# Side-chain swaps in an antibody Fv against a bacterial HTH hxlR-type domain-containing protein

Target (residues unprefixed): MENCGFATALRAIEGKWKVDILCELGKAARRFGRLRQAIPLISEKMLAQQLRELEADGLVSRTTYPEIPPKVVYALTERGAALNVAAAALCKWGEEFGGDNKVRPEARVVAAG

Starting Fv (heavy chain H:, light chain L:, each numbered sequentially): VH: DVQLQESGPSLVKPSQTLSLTCSVTGDSITNNFWSWIRKFPGNRLEYMGYVFSSGNIYYNPSLKSRISITRDTSKNQYYLDLNSVTTEDTATYYCANNYDFYWGQGTLVTVSA VL: DIVLTQSPATLSVTPGNSVSLSCRASQSVRRNLHWYQQKSHESPRLLIKYASTRESGIPSRFRGRGRGTRFRLSINSVETEDFGMYFCQQTKGDLETFGGGTKLEIK

Predicted complex (target, then binder):
């Protein structure tokens, strides 16, 4: 099933940092510097690369406002927001599966949107 | 739209420092990352380094002992200094925007006695 | 460093025919592979970004394909304005690199 919907979704978040970026953008539209502050272990090169890939996949939009100096803002697209909802479900599954049967980790909440 | 323009001398003597300026209009050099690229007479292209939005610099390791990239955000300019040049540094030098793929027109710099 | 190998080095074609140019990466670049055209005394012109996305204003006869380590640029029905150098570029590595180029020339 090389082209199945699940495989397609996995390729869209392929890479070390894409889930972290999508999670941050689910909270609010952000400028590059705010994203970097929110993900302090990411290098600038890697953040730019991951954002370019997410934009090319239609998950993130990049808007340049014509003020002085020009302001660039990143936000989730509708498709990106939908992917974050699915990712939250996978995160919940992973948290609940990780303990002894039916043991819940305390208070780990995945932020949606 | 974004435009990049290289300026500087077209002739440099061996052992001197090659110094170039990139002037950027239509975007702030603090919004993306900006690079110096050169094309040798044999059509080989080489990234020399780039300045990130934070002001941090990445240098091509092959040039690390001779290269300096700096910027002046108040002028919206960034600069290349290549020390101790030889005739093998003869090339067309470009400034470029890595995120949006914009290139300057290029400036030929000849290193000759 | 990620090495990009372009082939063939030179490709001779009669206008109206179609061609395909190859770029192979020494390690996976996922889709971080871009194609440029460069004519004499001009800056490189972006044709295709992220393996397959045609840049605005680029004719539909230019098409890119590939992922990982193997990439191709196709030009359907080559026109006289298409002759020149073609370069691939990868942007996955810390050091971005270019292929050695393919010269497209009239047969």
């Amino acid at each position: 099933m090389e082209n199945c919907g699940f495989a397609t979704a996995l390729r869209a978040i392929e890479g070390k940092w894409k889930v972290d970026i999508l999670c941050e953008l689910g909270k609010a539209a952000r400028r590059f510097g705010r994203l970097r502050q929110a993900i302090p272990l990411i290098s600038e090169k890697m953040l730019a690369q991951q954002l370019r890939e997410l934009e090319a996949d239609g998950l993130v939009s990049r808007t340049t406002y014509p003020e002085i100096p020009p302001k660039v803002v990143y936000a989730l697209t509708e498709r990106g927001a939908a992917l974050n909802v699915a990712a939250a479900a996978l995160c919940k599954w992973g948290e609940e599966f990780g303990g002894d049967n039916k043991v819940r980790p305390e208070a780990r909440v995945v932020a949606a949107g | 739209d974004v435009q990049l323009q290289e300026s500087g001398p077209s002739l440099v003597k061996p052992s001197q420092t090659l110094s170039l300026t990139c002037s950027v209009t239509g975007d702030s050099i603090t919004n993306n990352f900006w690079s110096w690229i050169r094309k040798f007479p044999g059509n080989r292209l080489e990234y020399m380094g780039y300045v990130f939005s934070s002001g941090n610099i990445y240098y091509n390791p092959s040039l690390k002992s001779r290269i300096s990239i700096t910027r002046d955000t108040s002028k919206n300019q960034y600069y290349l200094d290549l020390n101790s040049v030889t005739t093998e540094d003869t090339a067309t030098y470009y400034c470029a925007n890595n995120y949006d793929f914009y290139w300057g027109q290029g400036t030929l710099v000849t290193v000759s006695a | 460093d990620i090495v990009l190998t372009q082939s063939p080095a030179t490709l001779s074609v009669t206008p109206g025919n179609s061609v395909s140019l190859s770029c192979r990466a020494s390690q996976s670049v996922r889709r971080n592979l871009h194609w440029y055209q460069q004519k004499s005394h001009e800056s490189p012109r972006l044709l295709i970004k992220y393996a397959s996305t045609r840049e605005s204003g680029i004719p539909s006869r230019f098409r890119g394909r590939g992922r990982g380590t193997r990439f191709r640029l196709s030009i359907n029905s080559v026109e006289t304005e298409d002759f020149g150098m073609y370069f691939c570029q990868q942007t996955k590595g810390d050091l971005e690199t270019f292929g050695g180029g393919t010269k497209l020339e009239i047969k």

All structures and outcomes were computed, and they reflect predicted interface quality without any experimental support.

## H:F52I and H:F101P

The first mutant replaced H:F52, which rested against E44 and K45, and H:F101, which grazed R52. The predicted effect was strongly negative. No reliable binding pose emerged. Branched isoleucine may have fitted poorly, or proline may have distorted CDR-H3.

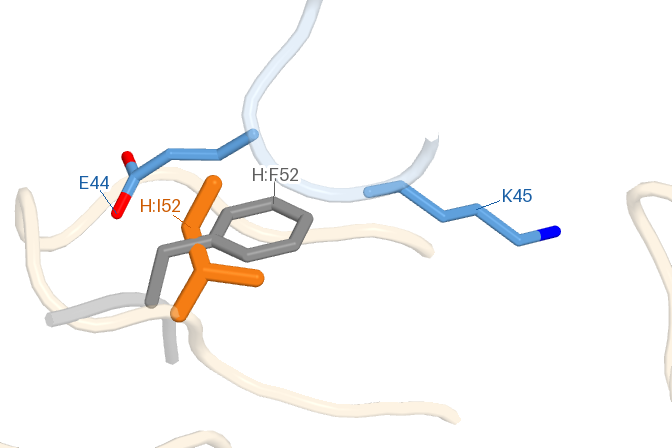
H:F52I beside E44 and K45, with the old side chain gray, the new one orange and target residues blue. Throughout, dashed lines are the polar contacts of just the one model drawn; a bond that most other predictions lack is treated as absent in the text.

## H:Y99K and L:E96K

H:Y99 lay against L51, R52, R62 and Y74, while L:E96 formed a salt bridge with K45. Changing both to lysine had a large negative predicted effect. The complex could not be modelled with confidence, plausibly because each swap brought positive charge to a basic patch.

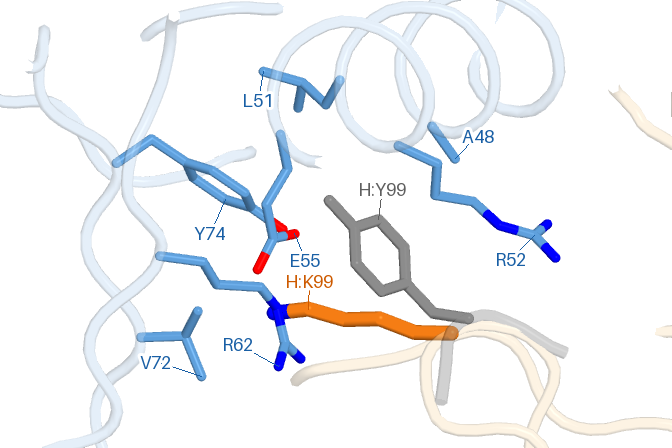
H:Y99K near R52, R62 and Y74, with the mutant laid onto the template's pose.

## H:S53E and L:T53I

H:S53 hydrogen-bonded to E44, whereas L:T53 had no lasting target contact. Here the predicted effect was positive, and the mutant became the template. H:E53 reached F32, L:I53 met A56, and H:N31 gained a backbone hydrogen bond with R62, although L:G93 and L:E96 lost some contact with K45. Either larger side chain could have helped by covering nonpolar surface.

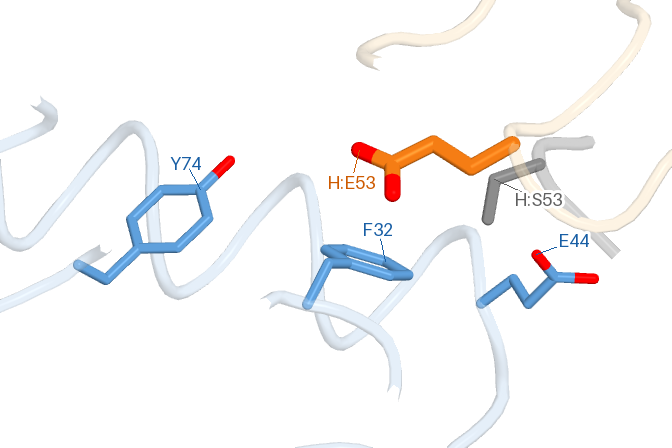
H:S53E with F32, E44 and Y74.

## H:N31W and H:F52Q

H:N31 made hydrogen bonds with R62 and the P70 backbone and leaned on V72; H:F52 covered E44 and K45. These swaps were negative in their predicted effect. Tryptophan lay against R62 and V72 without the hydrogen bonds, and glutamine touched only E44. Lost polar pairing may have outweighed the added bulk, though neither swap was tested alone.

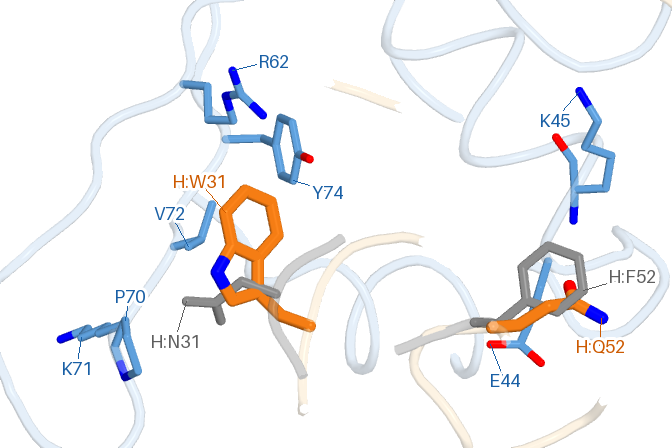
H:N31W and H:F52Q among E44, K45, R62, P70 and V72.

## H:S28T and H:S54K

H:S28 only brushed P69 and P70, while H:S54 hydrogen-bonded to E44. A sharply negative effect was predicted, and no dependable pose remained. Lysine might seem a natural partner for E44, but it probably could not reproduce serine's short-range bond and may have been repelled by nearby R36. A contribution from H:S28T could not be excluded.

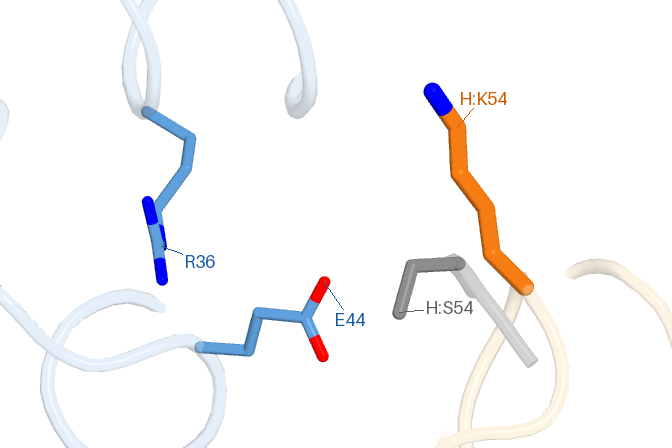
H:S54K near R36 and E44.

## H:F52L and H:N98D

This mutant altered H:F52, over E44 and K45, and H:N98, which had a backbone hydrogen bond with R52. Its predicted effect was negative. Leucine touched only E44, and aspartate kept the backbone bond without forming a salt bridge. Hydrogen bonds from H:N31, H:N56 and H:Y99 also disappeared, suggesting a small shift of the heavy-chain loops.

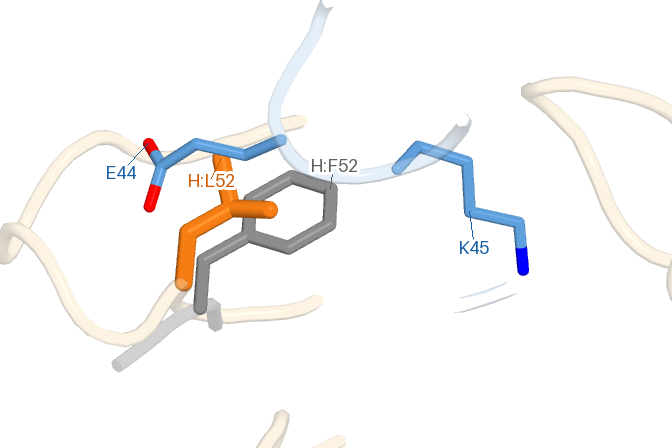
H:F52L beside E44 and K45.

## H:N98Q, H:F101K and L:R30Y

In the template, H:N98 bonded to R52 through the backbone and H:F101 skimmed the same arginine. L:R30 touched E14 and paired with E53, but sat near the like charge of K18. The combined predicted effect was negative. Neither new heavy-chain residue held a target contact, and L:Y30 merely grazed E14. Contacts had apparently been surrendered with little in return.

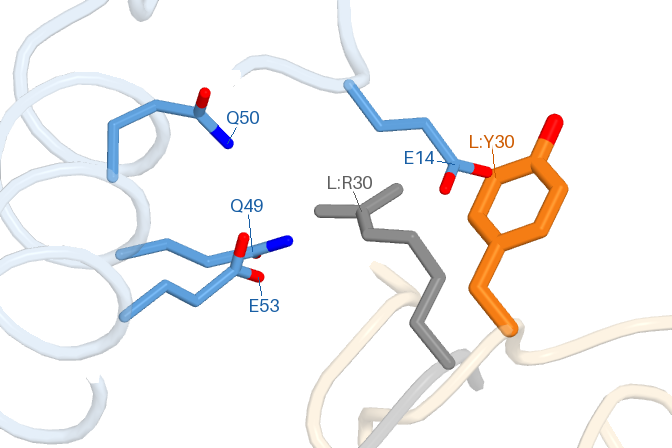
L:R30Y with E14, Q49, Q50 and E53.

## H:N56S

H:N56 contributed a hydrogen bond to E44. Shortening it to serine was predicted to be neutral, and the template was kept. Serine scarcely reached E44, so this bond seemed dispensable, perhaps because H:S54 still engaged the glutamate.

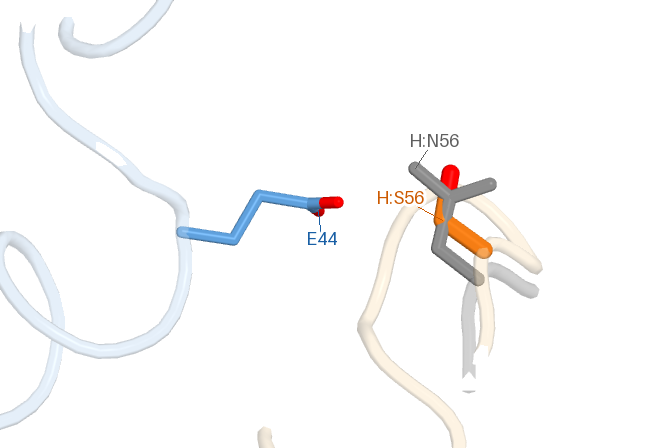
H:N56S beside E44.

## H:F101E

H:F101 made only glancing contact with R52. Glutamate here had a negative predicted effect. It found no stable partner, and H:D100 lost its salt bridge with R62 while H:N31 and H:Y99 lost hydrogen bonds. Since every mutant replacing this phenylalanine had fared poorly, the ring may have supported the shape of CDR-H3.

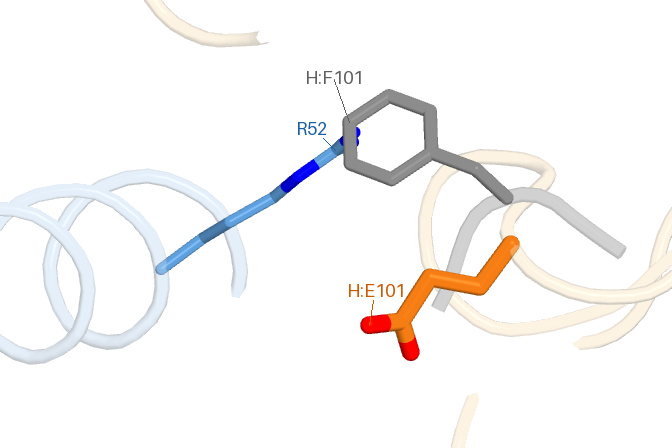
H:F101E near R52.

## H:F52M, H:N56S and L:R30Y

These swaps removed the H:F52 ring from E44 and K45, the H:N56 bond to E44, and L:R30 from its place among E14, K18 and E53. Together they had a positive predicted effect, and all entered the template. L:Y30 now lay along E53 and hydrogen-bonded to D57, with the repulsion from K18 gone. Methionine touched E44, serine hardly did, and H:Y50 settled against K45.

H:N56S had been neutral alone, which pointed to the other swaps. Flexible methionine may have fitted better than the earlier replacements at H:52, and the tyrosine had found partners it lacked when tried with H:N98Q and H:F101K. Their shares could not be separated.

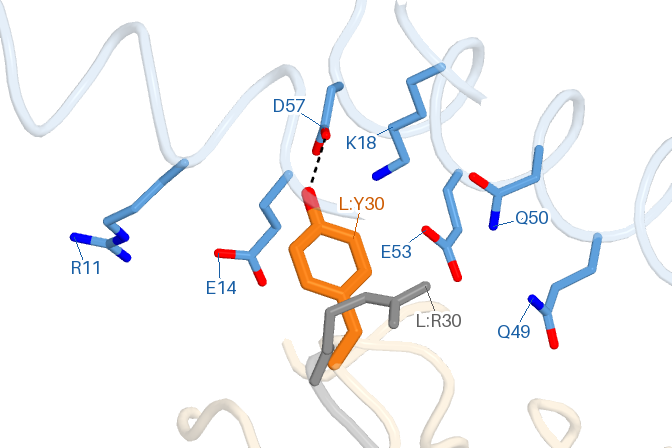
L:R30Y among E14, K18, E53 and D57.

## L:G93P

L:G93 lay at the fringe of K45 and Q49. With proline, the predicted effect was negative. The ring contacted Q49, and the K45 salt bridge passed from L:E96 to L:D94. This exchange did not clearly explain the result, though CDR-L3 may have needed glycine's flexibility.

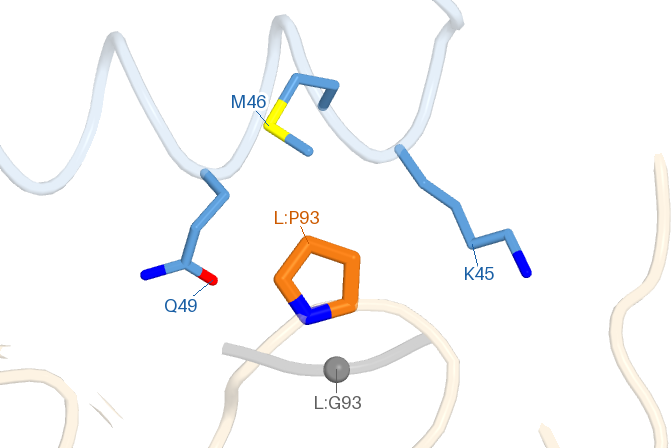
L:G93P with K45, M46 and Q49.

## H:F33I and H:Y99V

H:F33 sat against F32, E44, K45 and A48. H:Y99 spanned R52, E55, R62 and Y74, hydrogen-bonding to E55. Replacing both produced a severely negative predicted effect. No credible pose was found, probably because the smaller, branched side chains could not cover the same surfaces.

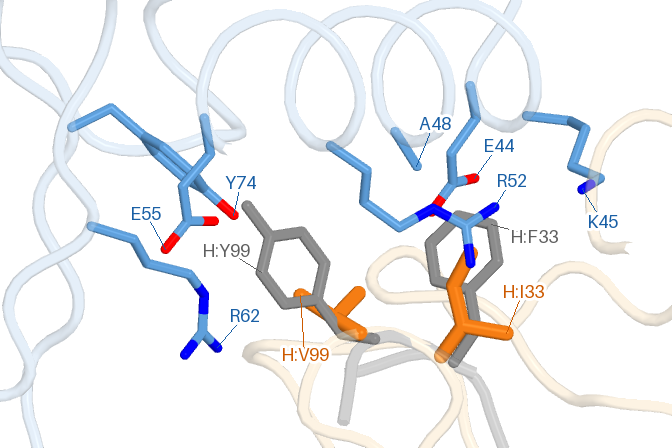
H:F33I and H:Y99V with K45, A48, R52, E55, R62 and Y74.

## H:N32D

H:N32 was by now only in marginal contact with R62. The predicted effect of aspartate was positive, and the swap was carried forward. H:D32 formed a salt bridge with R52, while H:N98 lost its backbone bond to that arginine and H:Y50 left K45. Because the swap stood alone and hardly changed side-chain size, charge complementarity was the likely cause.

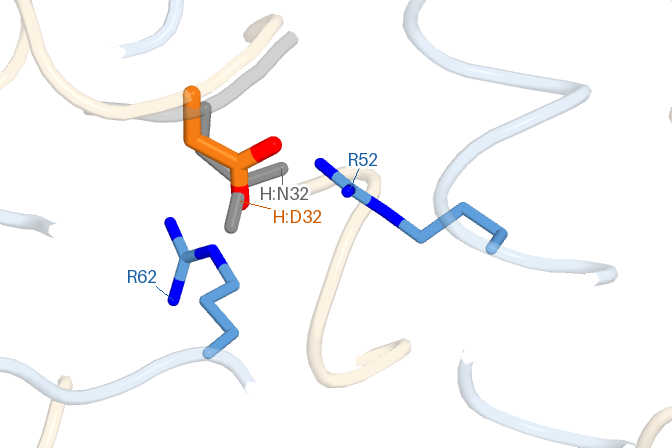
H:N32D with R52 and R62.

## H:F33I

This mutant changed only H:F33, still seated against F32, E44, K45 and A48. The predicted effect was heavily negative. Isoleucine just brushed K45 and A48, and new K45 contacts from H:Y50 and L:G93 did not compensate. Hydrophobicity alone was evidently insufficient; the site seemed to need the ring's reach and breadth.

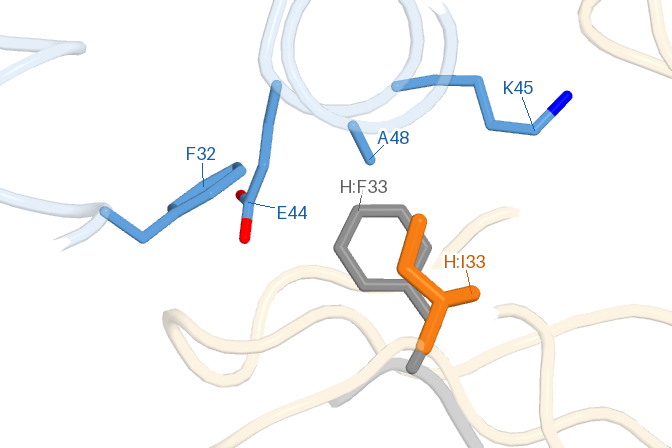
H:F33I among F32, E44, K45 and A48.

## H:D27V and L:N32R

H:D27 lay loosely beside R62 and P70, and L:N32 fitted against Q49 and E53, hydrogen-bonding to the latter. The prediction showed a large negative effect. Valine had no persistent contact. Arginine gained a salt bridge with E53 but left Q49, as did L:K92, and H:F33 parted from F32. Its bulk may have disturbed the fit, or removing an acid near R62 may have been costly.

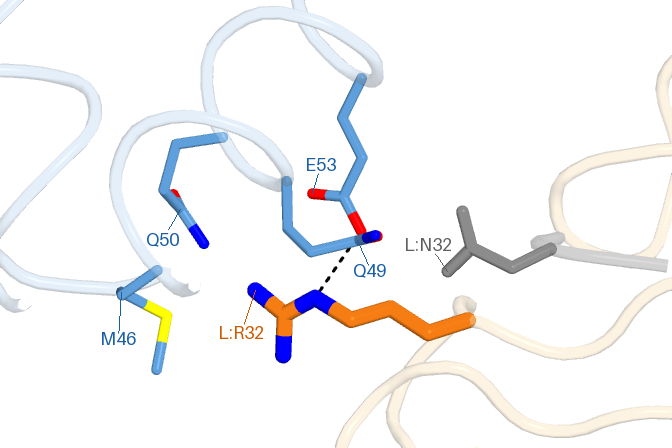
L:N32R with Q49, Q50 and E53.

## H:N98D and L:L95P

H:N98 now hydrogen-bonded to R52, whereas L:L95 had no regular target contact. The pair gave a positive predicted effect and was retained. H:D98 joined H:D32 in forming a salt bridge with R52, and L:R31 gained contact with A56. L:P95 stayed off the target, though it may have reshaped CDR-L3, where L:T91 lost its bond to K45.

H:N98D had formed no such bridge in the earlier mutant with H:F52L. Its value therefore probably depended on its surroundings, and the proline may have shared the credit.

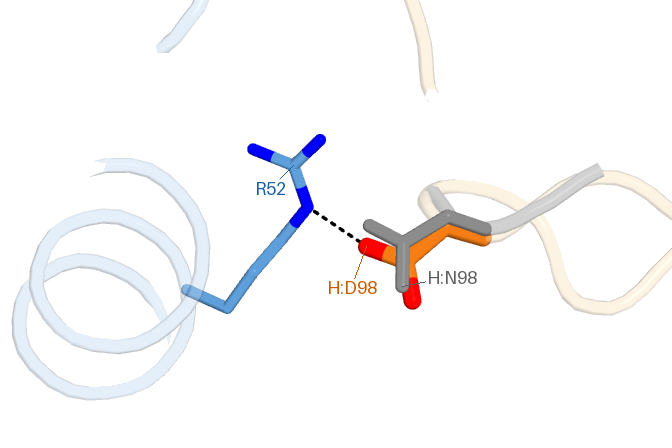
H:N98D beside R52.

## The resulting design

The best design carried H:N32D, H:F52M, H:S53E, H:N56S, H:N98D, L:R30Y, L:T53I and L:L95P. Its interface was modelled with confidence, and the predicted effect relative to the start was strongly positive.

Final sequence: VH: DVQLQESGPSLVKPSQTLSLTCSVTGDSITNDFWSWIRKFPGNRLEYMGYVMESGSIYYNPSLKSRISITRDTSKNQYYLDLNSVTTEDTATYYCANDYDFYWGQGTLVTVSA VL: DIVLTQSPATLSVTPGNSVSLSCRASQSVYRNLHWYQQKSHESPRLLIKYASIRESGIPSRFRGRGRGTRFRLSINSVETEDFGMYFCQQTKGDPETFGGGTKLEIK

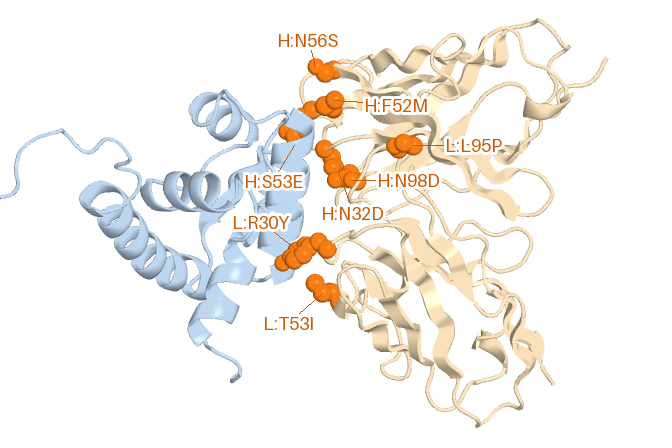
The final complex, with the target pale blue, the binder pale orange and the changed side chains as orange spheres.

## What the target wanted from a binder

The predictions favored acidic partners for the target's basic residues: H:D32 and H:D98 at R52, and L:D94 and L:E96 at K45. They also favored aromatic rings at H:33, over F32, K45 and A48, and at H:99, across R52, E55 and R62. The evidence was firmest for H:D32 and H:F33, whose positions were tested alone.

Compact hydrogen-bonding residues appeared to suit H:31, H:54 and L:32, facing the P70 backbone, E44 and E53 respectively. The best design also placed H:M52 against E44, H:E53 against F32, L:I53 against A56 and L:Y30 by E53 and D57, although each arrived with other swaps.

The predictions argued against shrinking the central rings, bringing lysine toward basic patches, or replacing snug polar residues with bulky ones, even to gain a salt bridge. They also favored keeping H:F101 and L:G93, which made little target contact but may have maintained the shapes of their loops.